# Minibinder replacements against a DUF669 domain-containing protein

Target: MVLLPKVFVPSEAETSSFDPIPAGWYEAEIIKSALKDTNDKQGKYISFVFRVLDGEHKSRQIFANLNIVNKSEIAVKIANGDLKAICKAVGLNEDEELEDTVDLHNIPMAIKVTVKAETAQWPAKNEIKGYKSLDDSPLD

Starting binder: GLEEIKKEIIELVIKLFELKEKLSESKKEDPGPILTPLQKSLMREYIVVGKKLEKKFQELEEVMDRDSPFFRKAHIQNRMAVNFVQMLERKLAQ

The predicted pose of the binder on its target:
């Protein structure tokens, strides 16, 4: 084995892997949203970007895709439940029509983050499994 | 002083909640796409009060620790009001 006369450092600004943050509840808000077609054009989903607001992982971004139009009835039920929870978390009443997802932006809420294990095709990643209001105690 | 700013924010938040409840009740009675004069009046009042809250919250930002429980709750209420004001402004412009 031959020692190099000087240290070779390929890159100290190595690409961030965006390793998952630990599972748990985080304070976060929606910073971006878009309605998109699925790749096969048979369905639609809402793409949300959440930003963590506090703690050790502040500023990390976590994506959530809600399949609001999908051939799977189970997928649609889950997406509608998640959207209902998001609407409640941002203070929309149940009878208020949501016409533009921009109305969900920039309001702190609690999100339940999990880690989806690595597969042969994909690295480990965060998922959001729940949405709720932050503490709604009276102002006093 | 700080305590006066906090008191004003509480009063504005209570007023906004009351206006939103009245608007919800009016929408149950008149659910059509055409806004009634009462609904428009409630929406305009919400907008005025919501903008007052936003200004008063800016005063709070200058004097209160962002990590305090009061500040965090007021911040959420302010963001909710800002978004709802924008929604109401779009509806009134239709």
């Amino acid at each position: 084995m031959v020692l190099l006369p000087k240290v070779f450092v390929p890159s100290e600004a190595e690409t961030s892997s965006f390793d998952p943050i630990p599972a748990g509840w985080y304070e976060a808000e929606i910073i971006k949203s878009a309605l998109k077609d699925t790749n096969d054009k048979q369905g639609k989903y809402i793409s949300f970007v959440f930003r963590v607001l506090d703690g050790e992982h502040k500023s990390r971004q976590i994506f959530a895709n809600l399949n609001i139009v999908n051939k799977s009835e189970i997928a649609v039920k889950i997406a509608n439940g998640d959207l209902k929870a998001i609407c409640k978390a941002v203070g929309l009443n149940e009878d208020e029509e949501l016409e533009d997802t921009v109305d969900l932006h920039n309001i702190p809420m609690a999100i339940k983050v999990t880690v989806k294990a690595e597969t042969a095709q994909w690295p480990a990643k965060n998922e959001i499994k729940g949405y709720k209001s932050l503490d709604d105690s009276p102002l006093d | 002083g700080l305590e006066e700013i906090k008191k004003e924010i509480i009063e504005l938040v209570i007023k906004l909640f009351e206006l939103k409840e009245k608007l919800s009740e009016s929408k149950k009675e008149d659910p059509g796409p055409i806004l009634t004069p009462l609904q428009k009046s409630l929406m305009r009042e919400y907008i005025v009060v919501g903008k007052k809250l936003e200004k008063k919250f800016q005063e709070l930002e200058e004097v209160m620790d962002r990590d305090s429980p009061f500040f965090r709750k007021a911040h959420i209420q302010n963001r909710m009001a800002v978004n709802f004001v924008q929604m109401l402004e779009r509806k009134l412009a239709q």

Every structure and binding outcome described here comes from computational prediction, not measurement.

## The binder's third helix and the target's tail

The first step changes binder Lys73 to Ile, Met80 to Phe and Met87 to Leu. Lys73 pairs with target Asp135 and contacts Pro138 and Leu139. Met80 rests against target Val90, Gly91 and Ile107, and Met87 against Asp103. Predicted affinity is far lower, with no reliable binding geometry. Losing the lysine's charge or adding a bulky ring could each contribute.

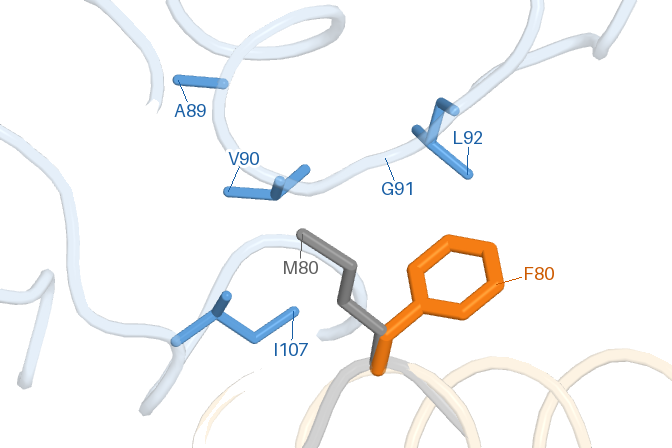
Met80 to Phe near target Val90, Gly91 and Ile107, overlaid on the parent's pose, with the old side chain gray, the new one orange and target residues blue. The close-ups each come from a single predicted structure, whose polar contacts are dashed; only those that persist from model to model count as bonds in the text.

Next come Lys20 to Arg, Phe70 to Gln and Ile76 to Arg. Lys20 engages target Gly91 and Glu96, Phe70 lies against target Leu139, and Ile76 against target Pro108 and Leu134. Predicted affinity is higher, and this becomes the parent sequence. Arg20 keeps the lysine's partners, while Gln70 only grazes Leu139. Arg76 retains the nonpolar contacts, hydrogen-bonds to the target backbone at Ala89 and Pro108, and pairs with Asp136. Its long stem and charged tip plausibly suit this mixed surface, though the three replacements are not separated.

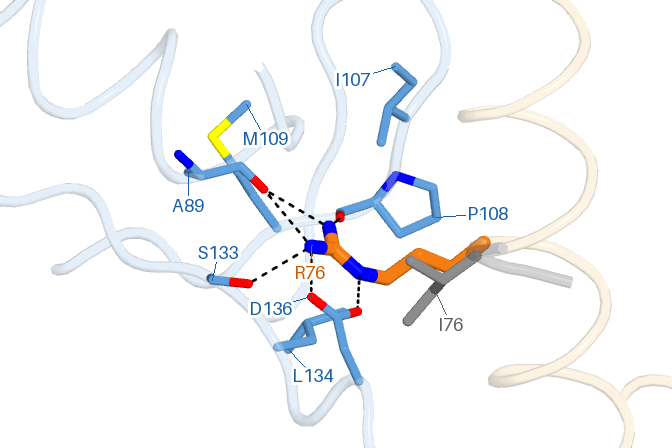
Ile76 to Arg among target Ala89, Pro108, Leu134 and Asp136.

The third step takes Arg20 to Gln, Arg72 to Lys and Arg76 to Ile. Arg20 and Arg76 hold the contacts just described, and Arg72 pairs with target Asp54. Predicted affinity drops sharply, and the binder has no dependable placement. The starting binder docks with Ile76, so the lost charge at position 20 may also matter.

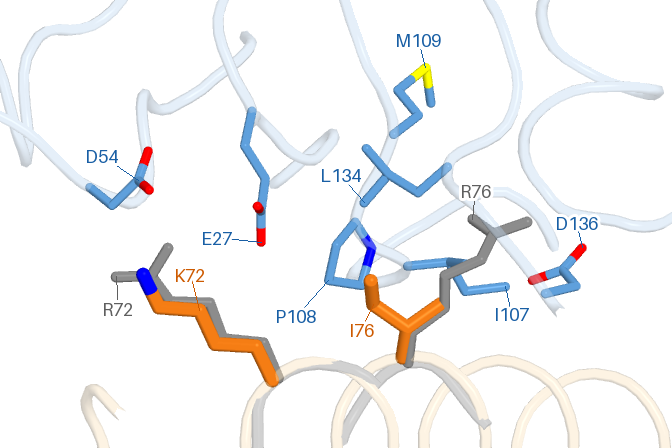
Arg76 to Ile and Arg72 to Lys, overlaid on the parent's pose near target Asp54, Pro108 and Asp136.

Ile10 to Met, Lys73 to Asp and Met87 to Leu follow. Ile10 touches target Leu139, Lys73 grips the target's tail from Asp135 to Leu139, and Met87 meets target Asp103. The result is much lower predicted affinity and an uncertain pose. Asp73 would face an acidic tail, making repulsion a reasonable suspect.

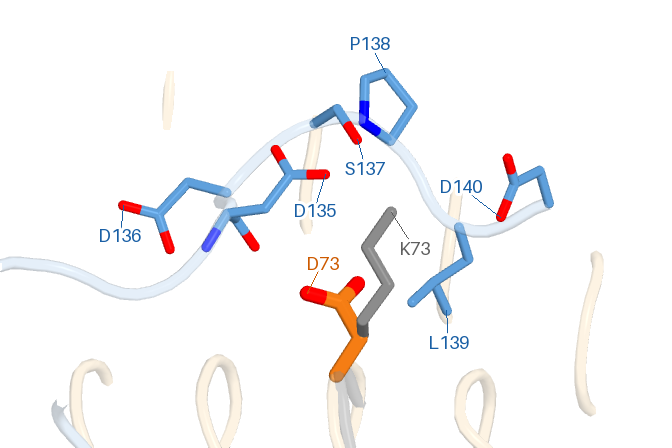
Lys73 to Asp, overlaid on the parent's pose beside target Asp135 to Asp140.

Another step combines Gln70 to Lys, Arg72 to Asn and Lys73 to Tyr. Gln70 brushes target Leu139, while Arg72 and Lys73 pair with target Asp54 and Asp135. Again predicted affinity is far lower, without a trustworthy complex. The new lysine apparently cannot make up for removing those salt bridges.

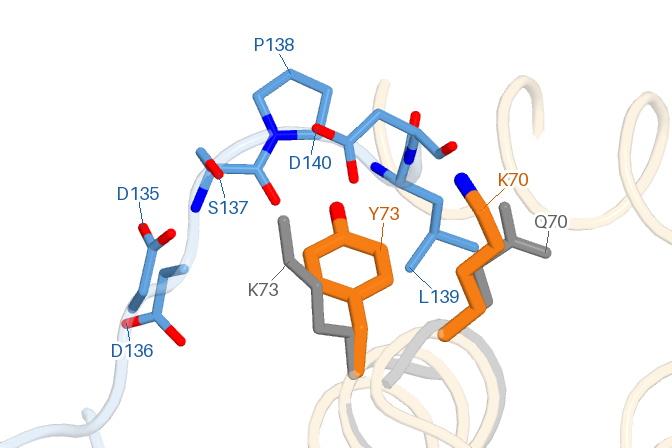
Lys73 to Tyr and Gln70 to Lys, overlaid on the parent's pose beside target Asp135 and Leu139.

## Around target Leu139, Val90 and Glu96

This step changes Gln70 to Tyr, Ala74 to Trp and Met87 to Arg. The first two sit by target Leu139, and Met87 by target Asp103. Predicted affinity falls steeply. Arg87 pairs with target Glu96, but neither aromatic residue finds a lasting contact, and binder Ile10, Ser24 and Phe84 lose contacts. The large rings may crowd the space around Leu139.

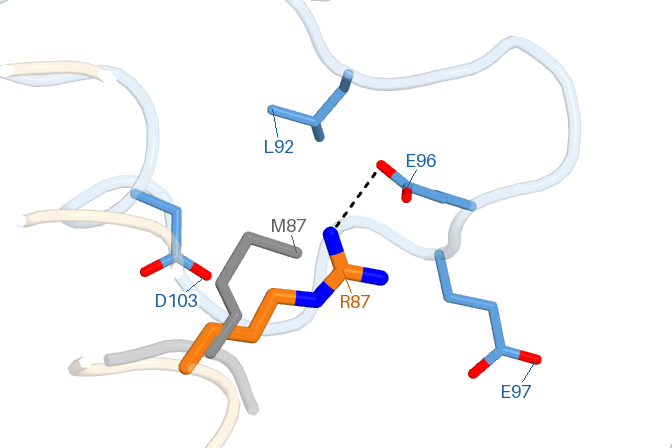
Met87 to Arg near target Leu92, Glu96 and Asp103.

Arg66 to Lys, Gln70 to Asn and Met80 to Gln come next. Arg66 lies in a loop with no stable target contact, Gln70 skims target Leu139, and Met80 touches target Ile107. This variant has higher predicted affinity and becomes the parent sequence. Lys66 remains unengaged. Asn70 nestles against Leu139 and, along with binder Lys6, hydrogen-bonds to the backbone of target Asp140. Gln80 keeps Ile107 and bonds to the backbone of target Val90. Both amides probably help by satisfying exposed backbone groups.

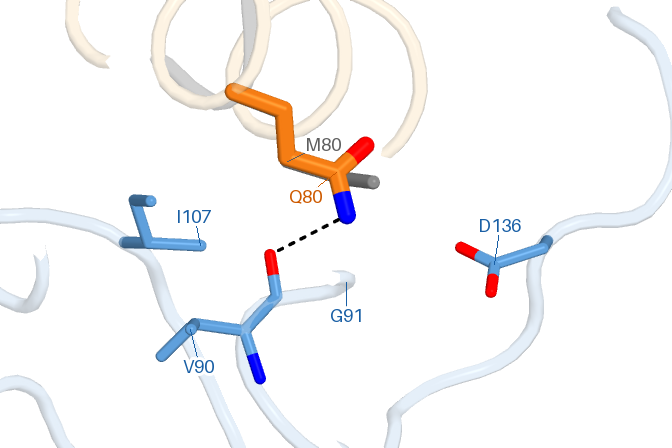
Met80 to Gln beside target Val90, Gly91 and Ile107.

The following step makes Arg20 to Asn, Gln80 to Arg and Phe84 to His. Arg20 holds target Gly91 and Glu96, Gln80 holds Val90 and Ile107, and Phe84 leans on Glu96. Predicted affinity is much lower. Asn20 bonds to target Asn93 instead, and His84 scarcely reaches Glu96. Arg80 takes over target Ala89 and Asp136, while binder Arg76 loses both and its bond to Pro108. The two arginines seem to compete for one site.

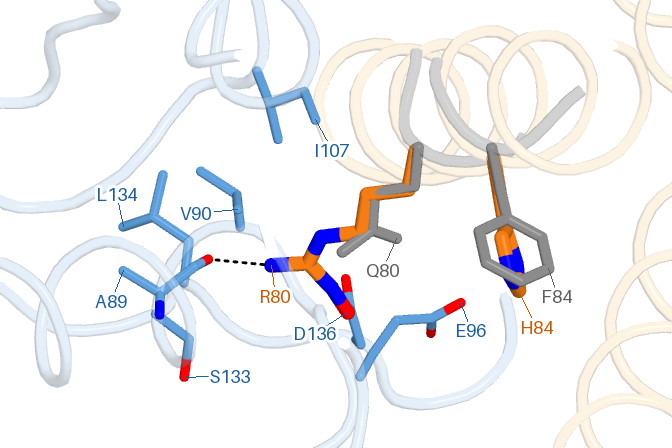
Gln80 to Arg and Phe84 to His, with target Ala89, Glu96 and Asp136.

Now the replacements are Asn70 to Phe, Arg72 to Lys and Phe84 to Leu. Asn70 contacts target Leu139 and Asp140, Arg72 bridges target Glu27 and Asp54, and Phe84 covers target Glu96. Predicted affinity is essentially unchanged, and the parent sequence stays. Lys72 preserves the salt bridges, suggesting that either positive residue serves. Phe70 lies against Leu139 and Asp140, perhaps offsetting the hydrogen bonds lost there, while Leu84 makes only glancing contact.

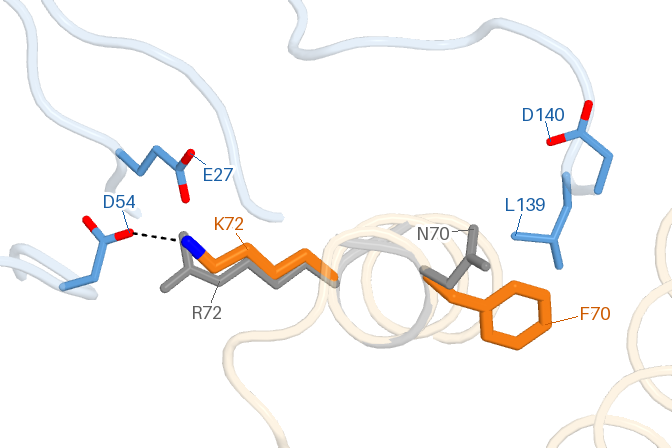
Asn70 to Phe and Arg72 to Lys, with target Glu27, Asp54, Leu139 and Asp140.

## The target's acidic patches

One step joins Arg72 to Gln, Arg90 to Glu and Lys91 to Leu. These residues pair with target Glu27 and Asp54, with Asp103, and with Glu97 and Glu99, respectively. Predicted affinity is far lower, and no convincing pose emerges. Charge complementarity is probably lost at both ends of the helix.

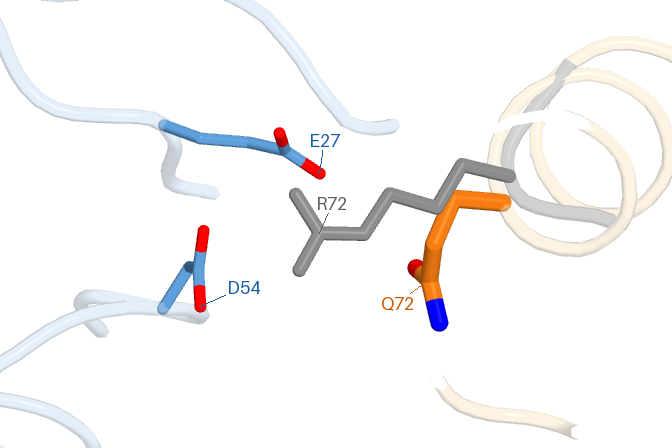
Arg72 to Gln, overlaid on the parent's pose beside target Glu27 and Asp54.

The next applies Lys6 to Glu, Arg76 to Glu and Met87 to Gln. Lys6 bonds to target Asp140, Arg76 to target Ala89, Pro108 and Asp136, and Met87 lies against target Leu92 and Asp103. A large fall in predicted affinity follows, with the docking unresolved. Both glutamates would approach target acids, and neither side chain can donate hydrogen bonds to backbone carbonyls.

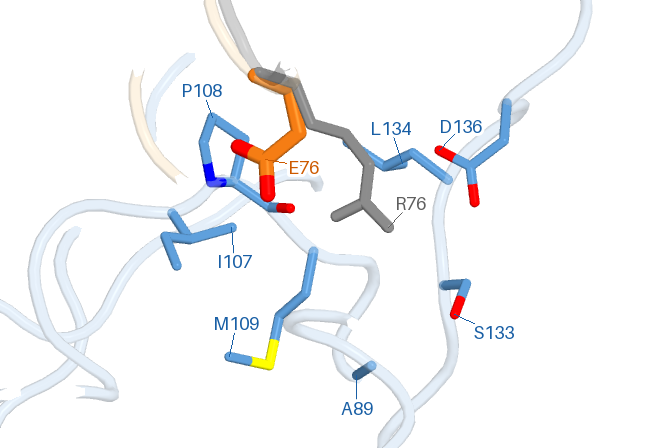
Arg76 to Glu, overlaid on the parent's pose near target Ala89, Pro108 and Asp136.

Ile10 to Met, Arg20 to Asn and Phe84 to Tyr are then combined. Ile10 touches target Leu139, Arg20 bonds to target Gly91 and Glu96, and Phe84 also meets Glu96. Predicted affinity comes out lower. Met10 keeps its partner and Tyr84 adds a hydrogen bond to Glu96, but Asn20 again shifts to target Asn93. Binder Ser24 and Lys91 lose their links to target Asp95 and Glu99. Short, neutral asparagine likely anchors this loop less well.

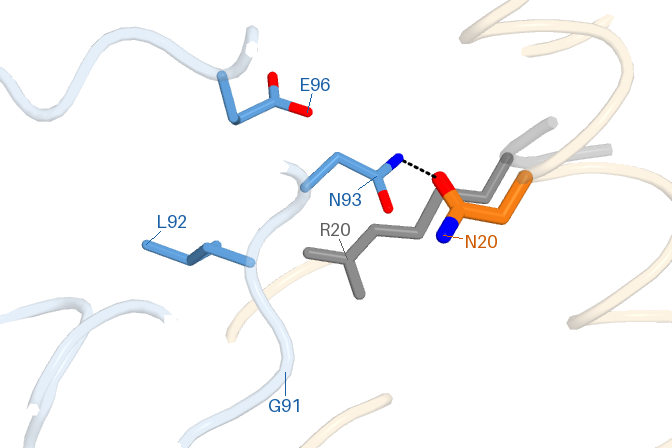
Arg20 to Asn beside target Gly91, Asn93 and Glu96.

## Target residues 103 to 107

This step brings Lys66 to Arg, Asn70 to Phe and Met87 to Arg. Lys66 has no steady partner, Asn70 engages target Leu139 and Asp140, and Met87 touches target Leu92 and Asp103. Predicted affinity is markedly lower. Arg66 stays free, Phe70 keeps only Leu139, and binder Lys6 releases Asp140. Arg87 keeps Asp103 and bonds to the backbone of target Glu97, but leaves Leu92. Since Arg66 and Phe70 are tolerated in earlier designs, Arg87 is the likeliest cause.

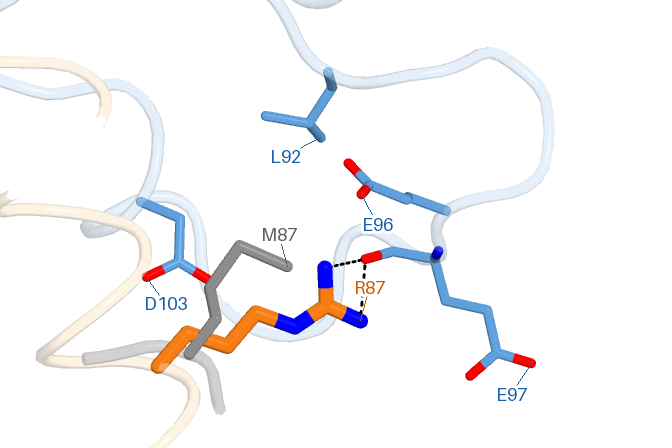
Met87 to Arg among target Leu92, Glu97 and Asp103.

Next are Arg79 to Ser, Asn83 to Phe and Met87 to Tyr. Arg79 and Asn83 hydrogen-bond to the target backbone at Asn106 and at Asp103 and His105, respectively, and both touch Ile107. Met87 adjoins target Leu92 and Asp103. The variant has far lower predicted affinity and no credible pose. Serine is probably too short to reach, and phenylalanine cannot replace asparagine's hydrogen bonds.

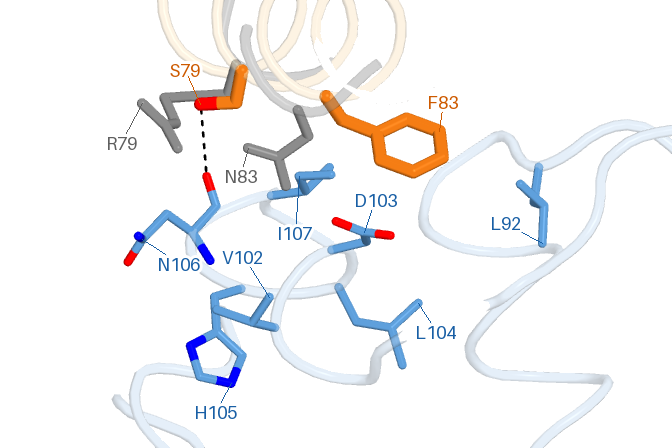
Asn83 to Phe and Arg79 to Ser, overlaid on the parent's pose along target Asp103 to Ile107.

## Binder position 77 and the interface edges

Here the replacements are Ile10 to Asn, Lys27 to Tyr and Gln77 to Tyr. Ile10 contacts target Leu139, Lys27 just reaches target Asp95, and Gln77 lightly touches target Asp136, Ser137 and Leu139. Predicted affinity is lower. Asn10 and Tyr77 both gain hydrogen bonds to the tail's backbone, while Tyr27 remains peripheral. These contacts do not explain the decline.

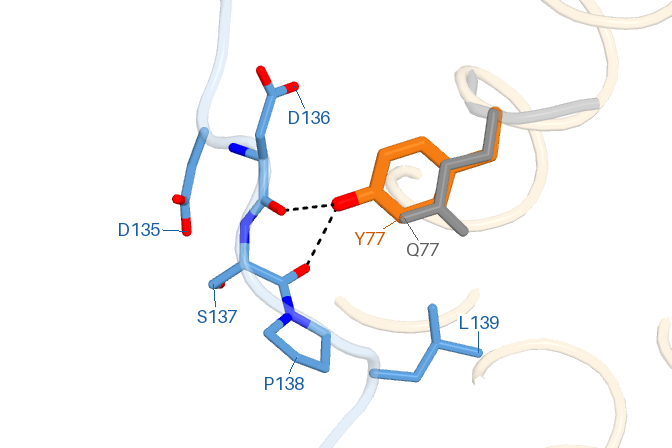
Gln77 to Tyr beside target Asp136, Ser137 and Leu139.

Glu21 to Lys, Gln77 to Lys and Phe84 to Pro make up another step. Glu21 grazes target Asn93, Gln77 brushes the target's tail, and Phe84 rests on target Glu96. Predicted affinity ends far lower, with no settled binding mode. Proline may disrupt the third helix, obscuring any effect of the lysines.

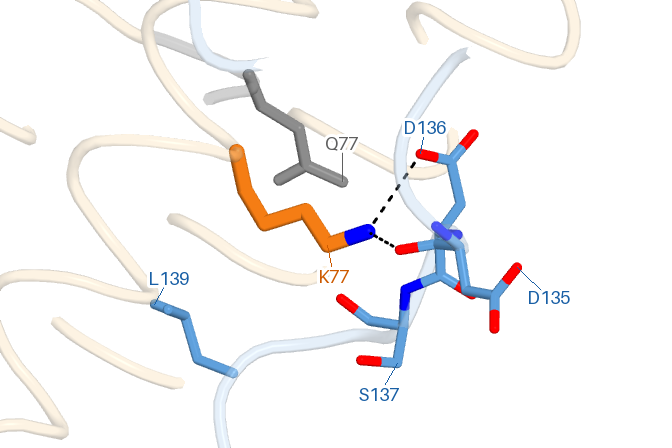
Gln77 to Lys near target Asp135, Asp136 and Leu139.

## The whole interface

The best design carries Lys20 to Arg, Arg66 to Lys, Phe70 to Asn, Ile76 to Arg and Met80 to Gln. Its modelled interface is confident, and its predicted affinity is far higher than the starting binder's.

Final binder: GLEEIKKEIIELVIKLFELREKLSESKKEDPGPILTPLQKSLMREYIVVGKKLEKKFQELEEVMDKDSPNFRKAHRQNRQAVNFVQMLERKLAQ

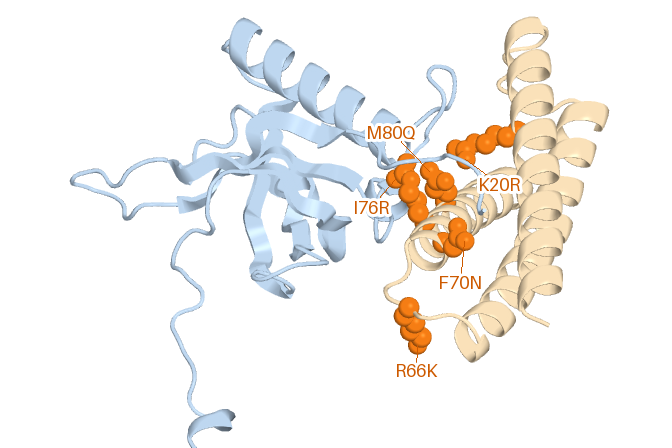
The final complex, with the target pale blue, the binder pale orange and side chains that differ from the start as orange spheres.

The predictions favor positive side chains at binder positions 20, 72, 73, 76, 90 and 91, facing the target's acids. They also favor hydrogen-bond donors to its backbone, namely Lys6, Arg76, Arg79, Gln80 and Asn83. Target Leu139 sits well among binder Ile9, Ile10 and Ala74, with either Asn or Phe at position 70. Met87 appears worth keeping against target Leu92, since every variant replacing it has much lower predicted affinity.

Because replacements come in groups, these preferences are inferences. The predictions disfavor removing or reversing the positive charges, a second arginine at position 80, asparagine at 20, bulky rings at 74 or 83, and proline within the third helix.